# Editing a minibinder against a Fido domain protein

The target is a Fido domain-containing protein from Eggerthellaceae.

Target sequence: MIIRGAEHLPPAANQVNQLMMQLVYEYNHDEGGDPFLREARFHVRFERVHPFEDGNGRTGRILVNRGLMRAGLAPVVILVEERAAYMDLLARSDYDGLAAMLRRLSEAETERMERFAEL

Starting binder sequence: MRLNFREVYEKALKEYPDSYIVELALAYLASRPDEDSEDYKWAKEKLEELGVDAEEIAEKLKKIIREIMEER

Predicted starting complex, target first:
């Protein structure tokens, strides 16, 4: 890595690994009781680390849904109409806004999937 | 009593003991209302690459959900 002025900054695999290890540690030691905020902070940070050459968004969303379901909560999908707002939240590192979006989408998905038993 | 998705996840793992497949299948099922979404297209593609029929596993997940809801 070149630190001096105008440099070409190569990918540093050990920097990505260190950032990911720190992110996982913080996730596993999250003191809050709000699973949506925990997942939102992880997701924003995961996407900023950008650990893979391709598929970071989709991988990150799979990980969010794993965490939600292990907490008993419905998985979410970022629908086409939600995508612009979702991308803006990521760009602004808006943890609270993303947590609110995840909560809203998860609660709506619970209702949708519960209807599989009704009709 | 609200559907508990941890129970859905755990029951799905008994039939598909690969968490990645179960997670793809749940993403596929959740995205069905919007087939233009990136997650729908990707989950379907990845399931098929793994030799899993996306519609078949989605119907299995619906059955699991119905069974959980009927036990209430």
């Amino acid at each position: 890595m070149i630190i001096r002025g105008a440099e070409h900054l190569p990918p540093a695999a050990n920097q990505v690994n260190q950032l990911m290890m720190q992110l996982v540690y913080e996730y596993n030691h999250d003191e809050g009781g709000d699973p949506f905020l925990r997942e939102a902070r992880f997701h924003v940070r995961f996407e900023r680390v950008h650990p893979f050459e391709d598929g970071n968004g989709r991988t990150g969303r799979i990980l969010v849904n794993r965490g939600l379901m292990r907490a008993g909560l419905a998985p979410v999908v970022i629908l086409v109409e939600e995508r612009a707002a979702y991308m803006d939240l990521l760009a602004r590192s808006d943890y609270d806004g993303l947590a609110a979006m995840l909560r809203r989408l998860s609660e709506a998905e619970t209702e949708r999937m519960e209807r599989f038993a009704e009709l | 009593m609200r559907l508990n998705f941890r129970e859905v996840y755990e029951k799905a793992l008994k039939e598909y003991p690969d968490s990645y497949i179960v997670e793809l299948a749940l993403a596929y099922l959740a995205s069905r209302p919007d087939e233009d979404s990136e997650d729908y297209k990707w989950a379907k593609e990845k399931l098929e690459e793994l030799g899993v029929d996306a519609e078949e596993i989605a119907e299995k997940l619906k059955k699991i959900i119905r069974e959980i809801m009927e036990e209430r």

Every structure, gain, loss and tie described here is computed rather than measured.

## Helices 1 to 3 and their loops

In this model, changing Arg2 to Leu, Arg6 to Glu and Leu29 to Ile appears to leave the binder far worse at binding the target. Originally, Leu29 in helix 2 rests against the target's Met113 and Phe116. The edited binder cannot be placed reliably, so contacts cannot explain the loss, and the starting design remains the running best.

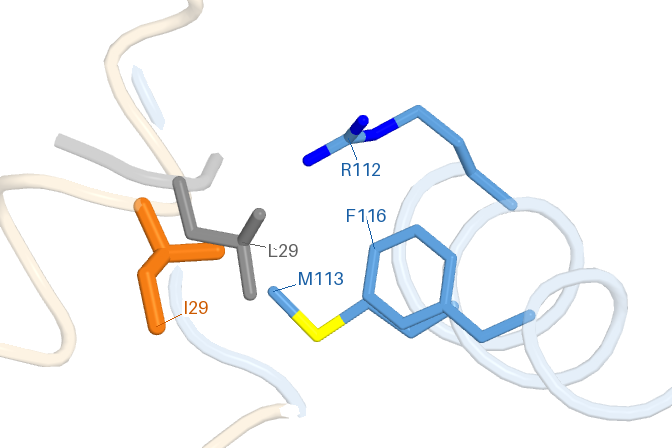
Leu29 to Ile, with the old side chain gray, the new one orange, and target Arg112, Met113 and Phe116 blue. Throughout, dashed lines are the polar contacts of just the one model drawn; the description keeps to bonds found in a majority of the models.

The next variant takes binder Glu38 to Ile, Trp42 to Phe and Lys62 to Arg; predicted affinity roughly matches the running best, which stays. In helix 3, Glu38 forms salt bridges with target Arg58, Arg61 and Arg83, whereas Ile38 lies against Arg61, Ile78, Arg83 and Tyr86. That packing may offset both the missing charge and Phe42's lost contact with target Ile62.

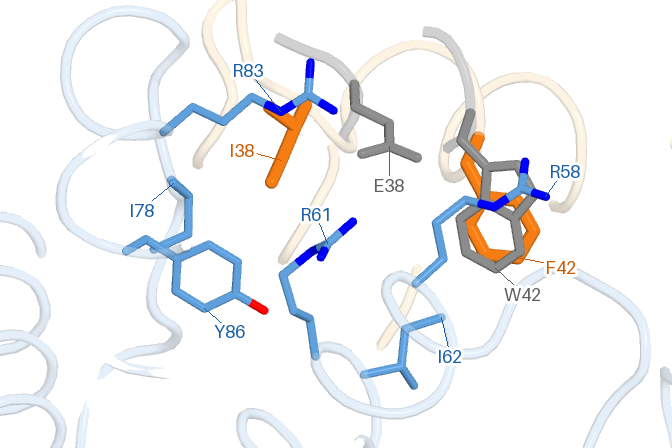
Glu38 to Ile and Trp42 to Phe, with target Arg58, Arg61, Ile62, Ile78, Arg83 and Tyr86.

With binder Arg6 changed to Asn and Asp34 to Tyr, the predicted interaction is essentially undisturbed. Asn6 keeps a backbone hydrogen bond to target Met69 and adds contact with Arg70, while Tyr34, in a loop, trades a hydrogen bond to target Val80 for contact with Val77. Neither edit is kept.

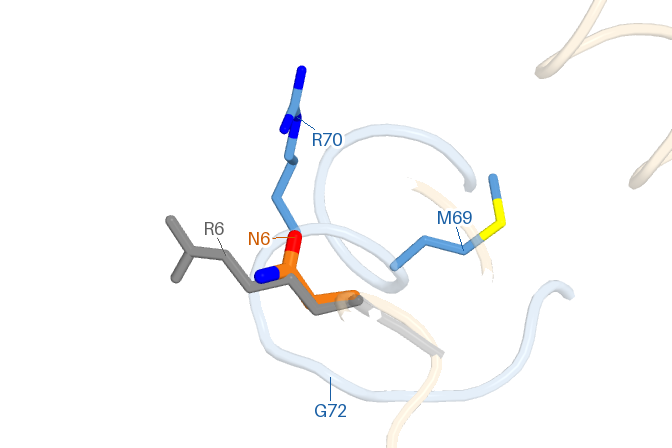
Arg6 to Asn, with target Met69, Arg70 and Gly72.

## Around the target's Pro75 and Met69

Changing Leu26 to Phe, Ala30 to Leu and Met69 to Ile appears to leave the modelled binder better at binding. In helix 2, Ala30 reaches only target Glu109, while Leu30 also covers Pro75, Val76 and Val77. A larger nonpolar side chain plausibly suits this greasy patch, though Phe26 and Ile69, which keep their predecessors' partners, may contribute. All three edits carry forward.

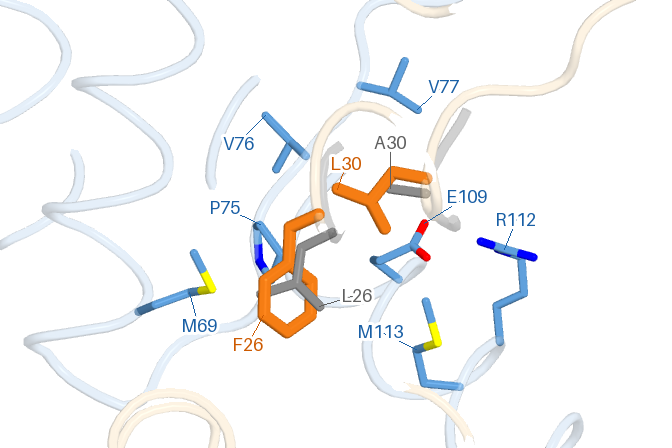
Ala30 to Leu and Leu26 to Phe, with target Met69, Pro75, Val76, Val77 and Glu109.

Another variant takes binder Tyr9 to Ile and Leu50 to Tyr; predicted affinity rises, making it the running best. In helix 1, Ile9 keeps the tyrosine's contact with target Met69 but leaves Arg70, and position 50 in helix 3 has no lasting partner on the target. These contacts do not explain the gain.

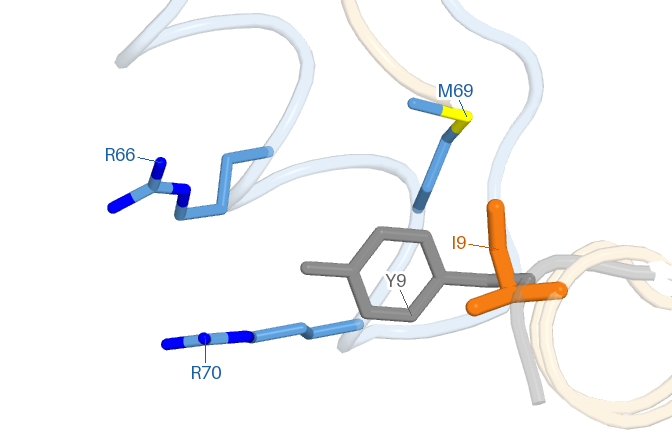
Tyr9 to Ile, with target Arg66, Met69 and Arg70.

## The target's terminal helix and the region around its Arg70

Due to the binder edits Ser37 to Asn and Ile69 to Leu, the predicted interaction is undermined. Asn37 only brushes the target, and Leu69 in helix 4 meets target Glu114 and Ala117 just as isoleucine does. Side-chain shape may matter, but the cause is unclear. Both edits are dropped.

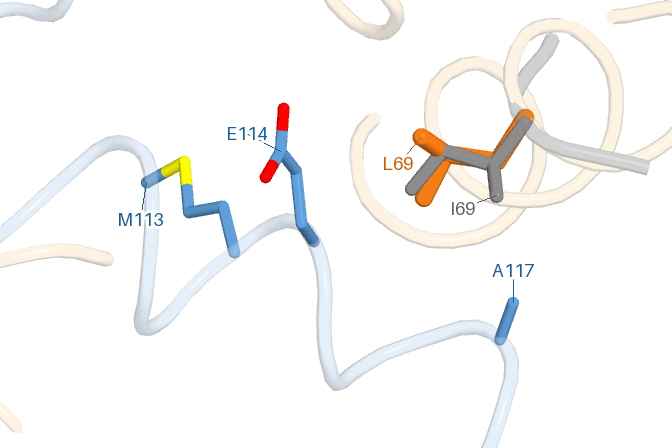
Ile69 to Leu, with target Met113, Glu114 and Ala117.

In this model, Arg6 to Tyr with Glu38 to Gln appears to leave the binder much worse at binding, and neither is kept. Tyr6 lies against target Arg70 instead of hydrogen bonding to its backbone. Neutral Gln38 loses the salt bridges to target Arg58 and Arg61 and, unlike the earlier isoleucine, gains nothing in return, a likely cost.

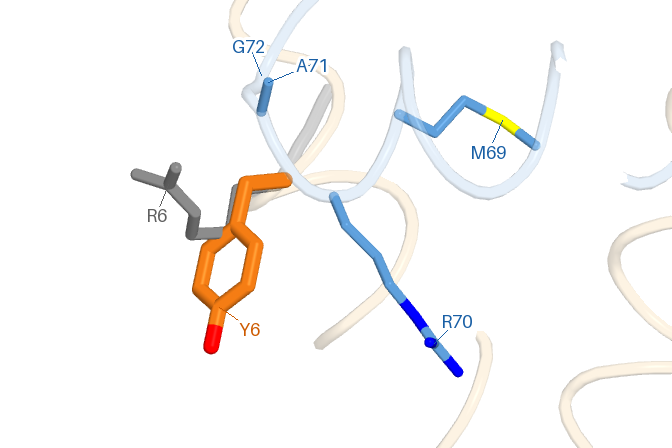
Arg6 to Tyr, with target Met69, Arg70, Ala71 and Gly72.

The next variant takes binder Arg2 to His and Ile69 to Leu; predicted affinity falls, so the running best stands. Position 2 only grazes the target either way, and Leu69 keeps the same partners, though binder Glu38 loses its salt bridge to target Arg61. A second loss involving Leu69 casts suspicion on it without isolating it.

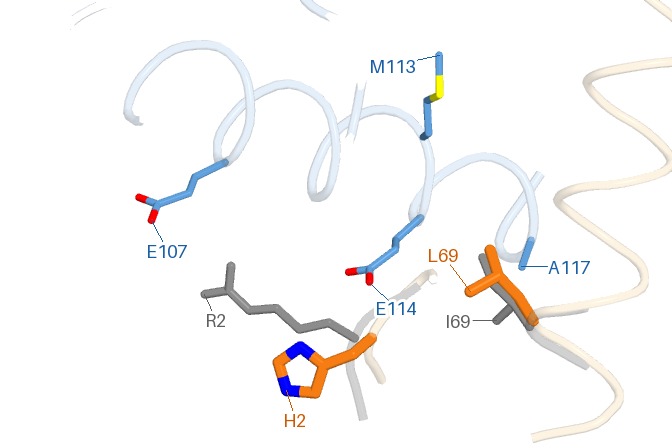
Ile69 to Leu and Arg2 to His, with target Glu107, Met113, Glu114 and Ala117.

Due to the binder edits Leu3 to His, Ile9 to Leu and Asp34 to Ile, the predicted interaction is severely undermined. Beforehand, Leu3 in the opening loop sits against target Glu114, and Ile9 against target Met69. Afterward there is no trustworthy arrangement to interpret, and the variant is discarded.

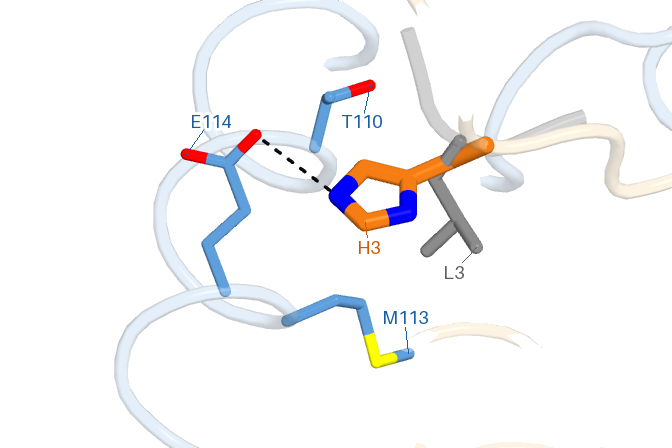
Leu3 to His, with target Thr110, Met113 and Glu114.

## The target's stretch from Met69 to Val77

Changing Arg6 to Gly, Leu30 to Lys and Ile69 to Leu appears to leave the modelled binder far worse at binding. Of Leu30's target partners, Lys30 retains only Val77. The binder shifts, and its Phe5 loses target Met69 and Gly72. A charge on the nonpolar patch is a plausible cause, though glycine may also loosen helix 1. None of the edits is kept.

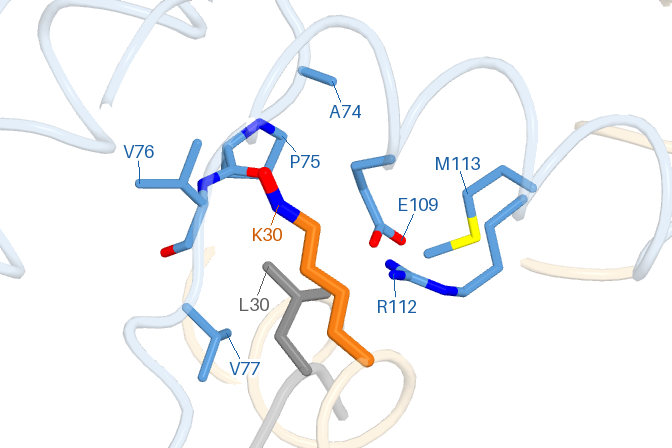
Leu30 to Lys, with target Pro75, Val76, Val77, Glu109 and Met113.

Another variant takes binder Arg6 to Lys, Ile9 to Met and Val22 to Ile; predicted affinity rises above the running best. Lys6 replaces a hydrogen bond to the backbone of target Arg70 with packing against Arg70 and Ala71. Met9 stays on target Met69, and Ile22, with no stable target contact, may act within the binder. All three carry forward and share the credit.

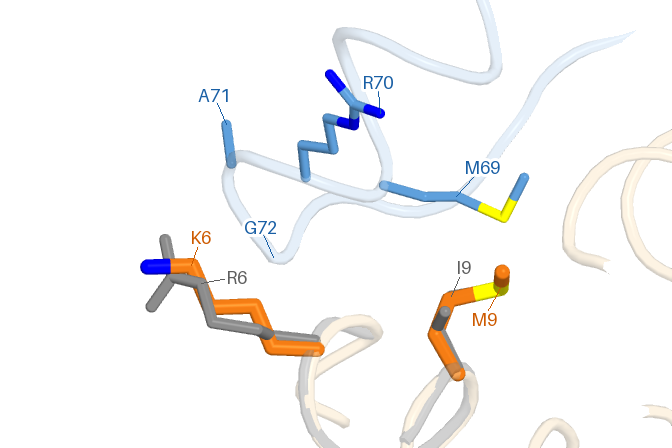
Arg6 to Lys and Ile9 to Met, with target Met69, Arg70, Ala71 and Gly72.

## Along the target's arginine-rich helix

Due to the binder edits Glu23 to Tyr, Glu38 to Asp and Glu70 to Met, the predicted interaction is weakened. Tyr23 touches target Ile62, Arg66 and Met69 but forfeits the salt bridge to Arg66. Asp38, perhaps too short, loses those to target Arg58 and Arg61, while binder position 70 stays peripheral. Lost charge pairing probably matters, and the edits are dropped.

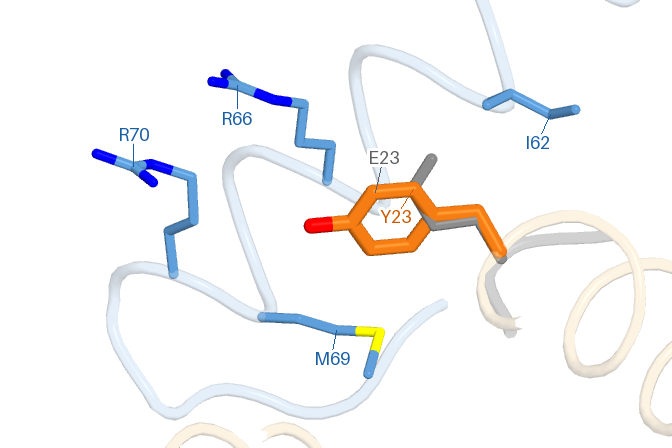
Glu23 to Tyr, with target Ile62, Arg66, Met69 and Arg70.

In this model, Lys6 to Asn with Leu24 to Phe appears to leave the binder far worse at binding, and neither is kept. Asn6 retains target Arg70 but loses Ala71, while Phe24 presses on target Ile62 and binder Tyr20 loses that contact. Since Asn6 is tolerated in an earlier variant, crowding by Phe24 may be responsible.

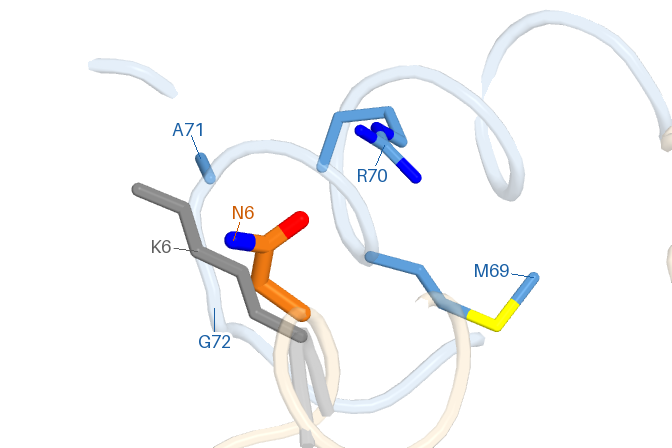
Lys6 to Asn, with target Met69, Arg70, Ala71 and Gly72.

The next variant takes binder Leu3 to Met, Glu38 to Phe and Arg72 to Asn; predicted affinity falls, leaving the running best unchanged. Phe38 exchanges salt bridges for broad contact that includes target Ile78, Tyr86 and Met87. Met3 loses the backbone hydrogen bond to target Glu114, and Asn72 has no steady partner. The added packing apparently fails to cover the losses.

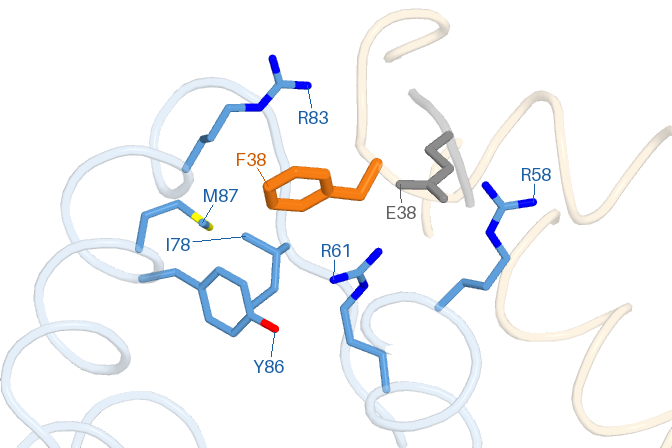
Glu38 to Phe, with target Arg58, Arg61, Ile78, Arg83, Tyr86 and Met87.

Due to the binder edits Tyr20 to His and Ser31 to Arg, both in helix 2, the predicted interaction is undermined. His20 loses the tyrosine's contact with target Ile62, Arg31 finds no partner, and binder Glu38 loses its salt bridge to target Arg58. Less packing or extra positive charge near an arginine-rich surface could be responsible. Both edits are dropped.

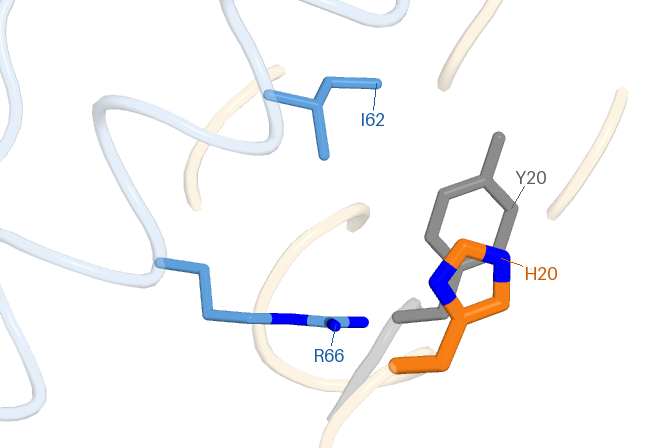
Tyr20 to His, with target Ile62 and Arg66.

Changing Met9 to Ile and Ser31 to Asn appears to leave the modelled binder about as good at binding as before. Either side chain at position 9 meets target Met69, and either at 31 only skims target Val77, which suggests that both swaps are conservative. The running best stays.

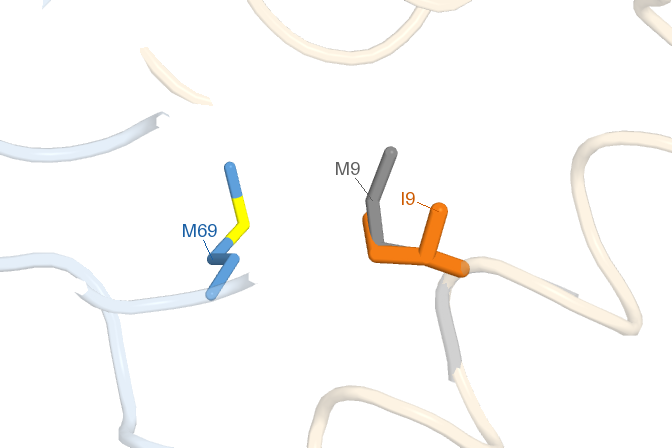
Met9 to Ile, with target Met69.

## The whole interface

The best design overall carries Arg6 to Lys, Tyr9 to Met, Val22 to Ile, Leu26 to Phe, Ala30 to Leu, Leu50 to Tyr and Met69 to Ile. It is predicted to bind far better than the start, with a confidently modelled interface.

Final binder sequence: MRLNFKEVMEKALKEYPDSYIIELAFAYLLSRPDEDSEDYKWAKEKLEEYGVDAEEIAEKLKKIIREIIEER

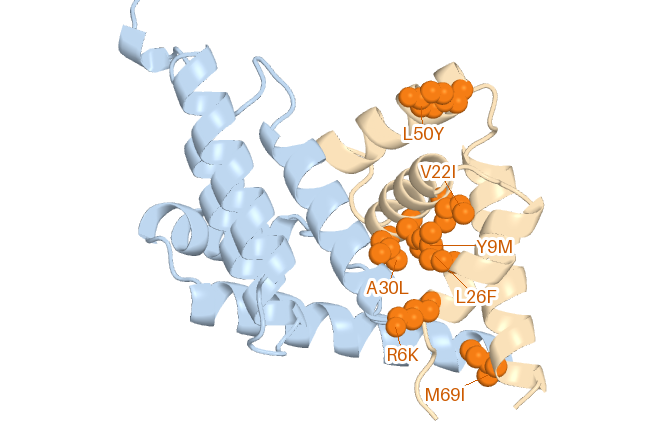
The final complex, with the target pale blue, the binder pale orange and side chains that differ from the start as orange spheres.

Because edits always come in groups, preferences at single positions are inferences. The predictions favor a nonpolar center, with binder Phe5, Phe26 and Leu30 covering the target's Met69, Pro75, Val77 and Met113. Around it, they favor Met or Ile at binder position 9, Lys6 against target Arg70 and Ala71, Tyr20 on target Ile62, and Leu3 and Ile69 along the target's terminal helix.

They also favor acidic partners for the target's arginines: binder Glu23 for Arg66, Glu38 for Arg58 and Arg61, and Asp39 for Arg61. Isoleucine appears tolerable at binder position 38, but variants with Gln, Asp or Phe there fare worse. The predictions likewise argue against lysine at binder position 30, leucine at 69, and aromatic rings at 23 or 24.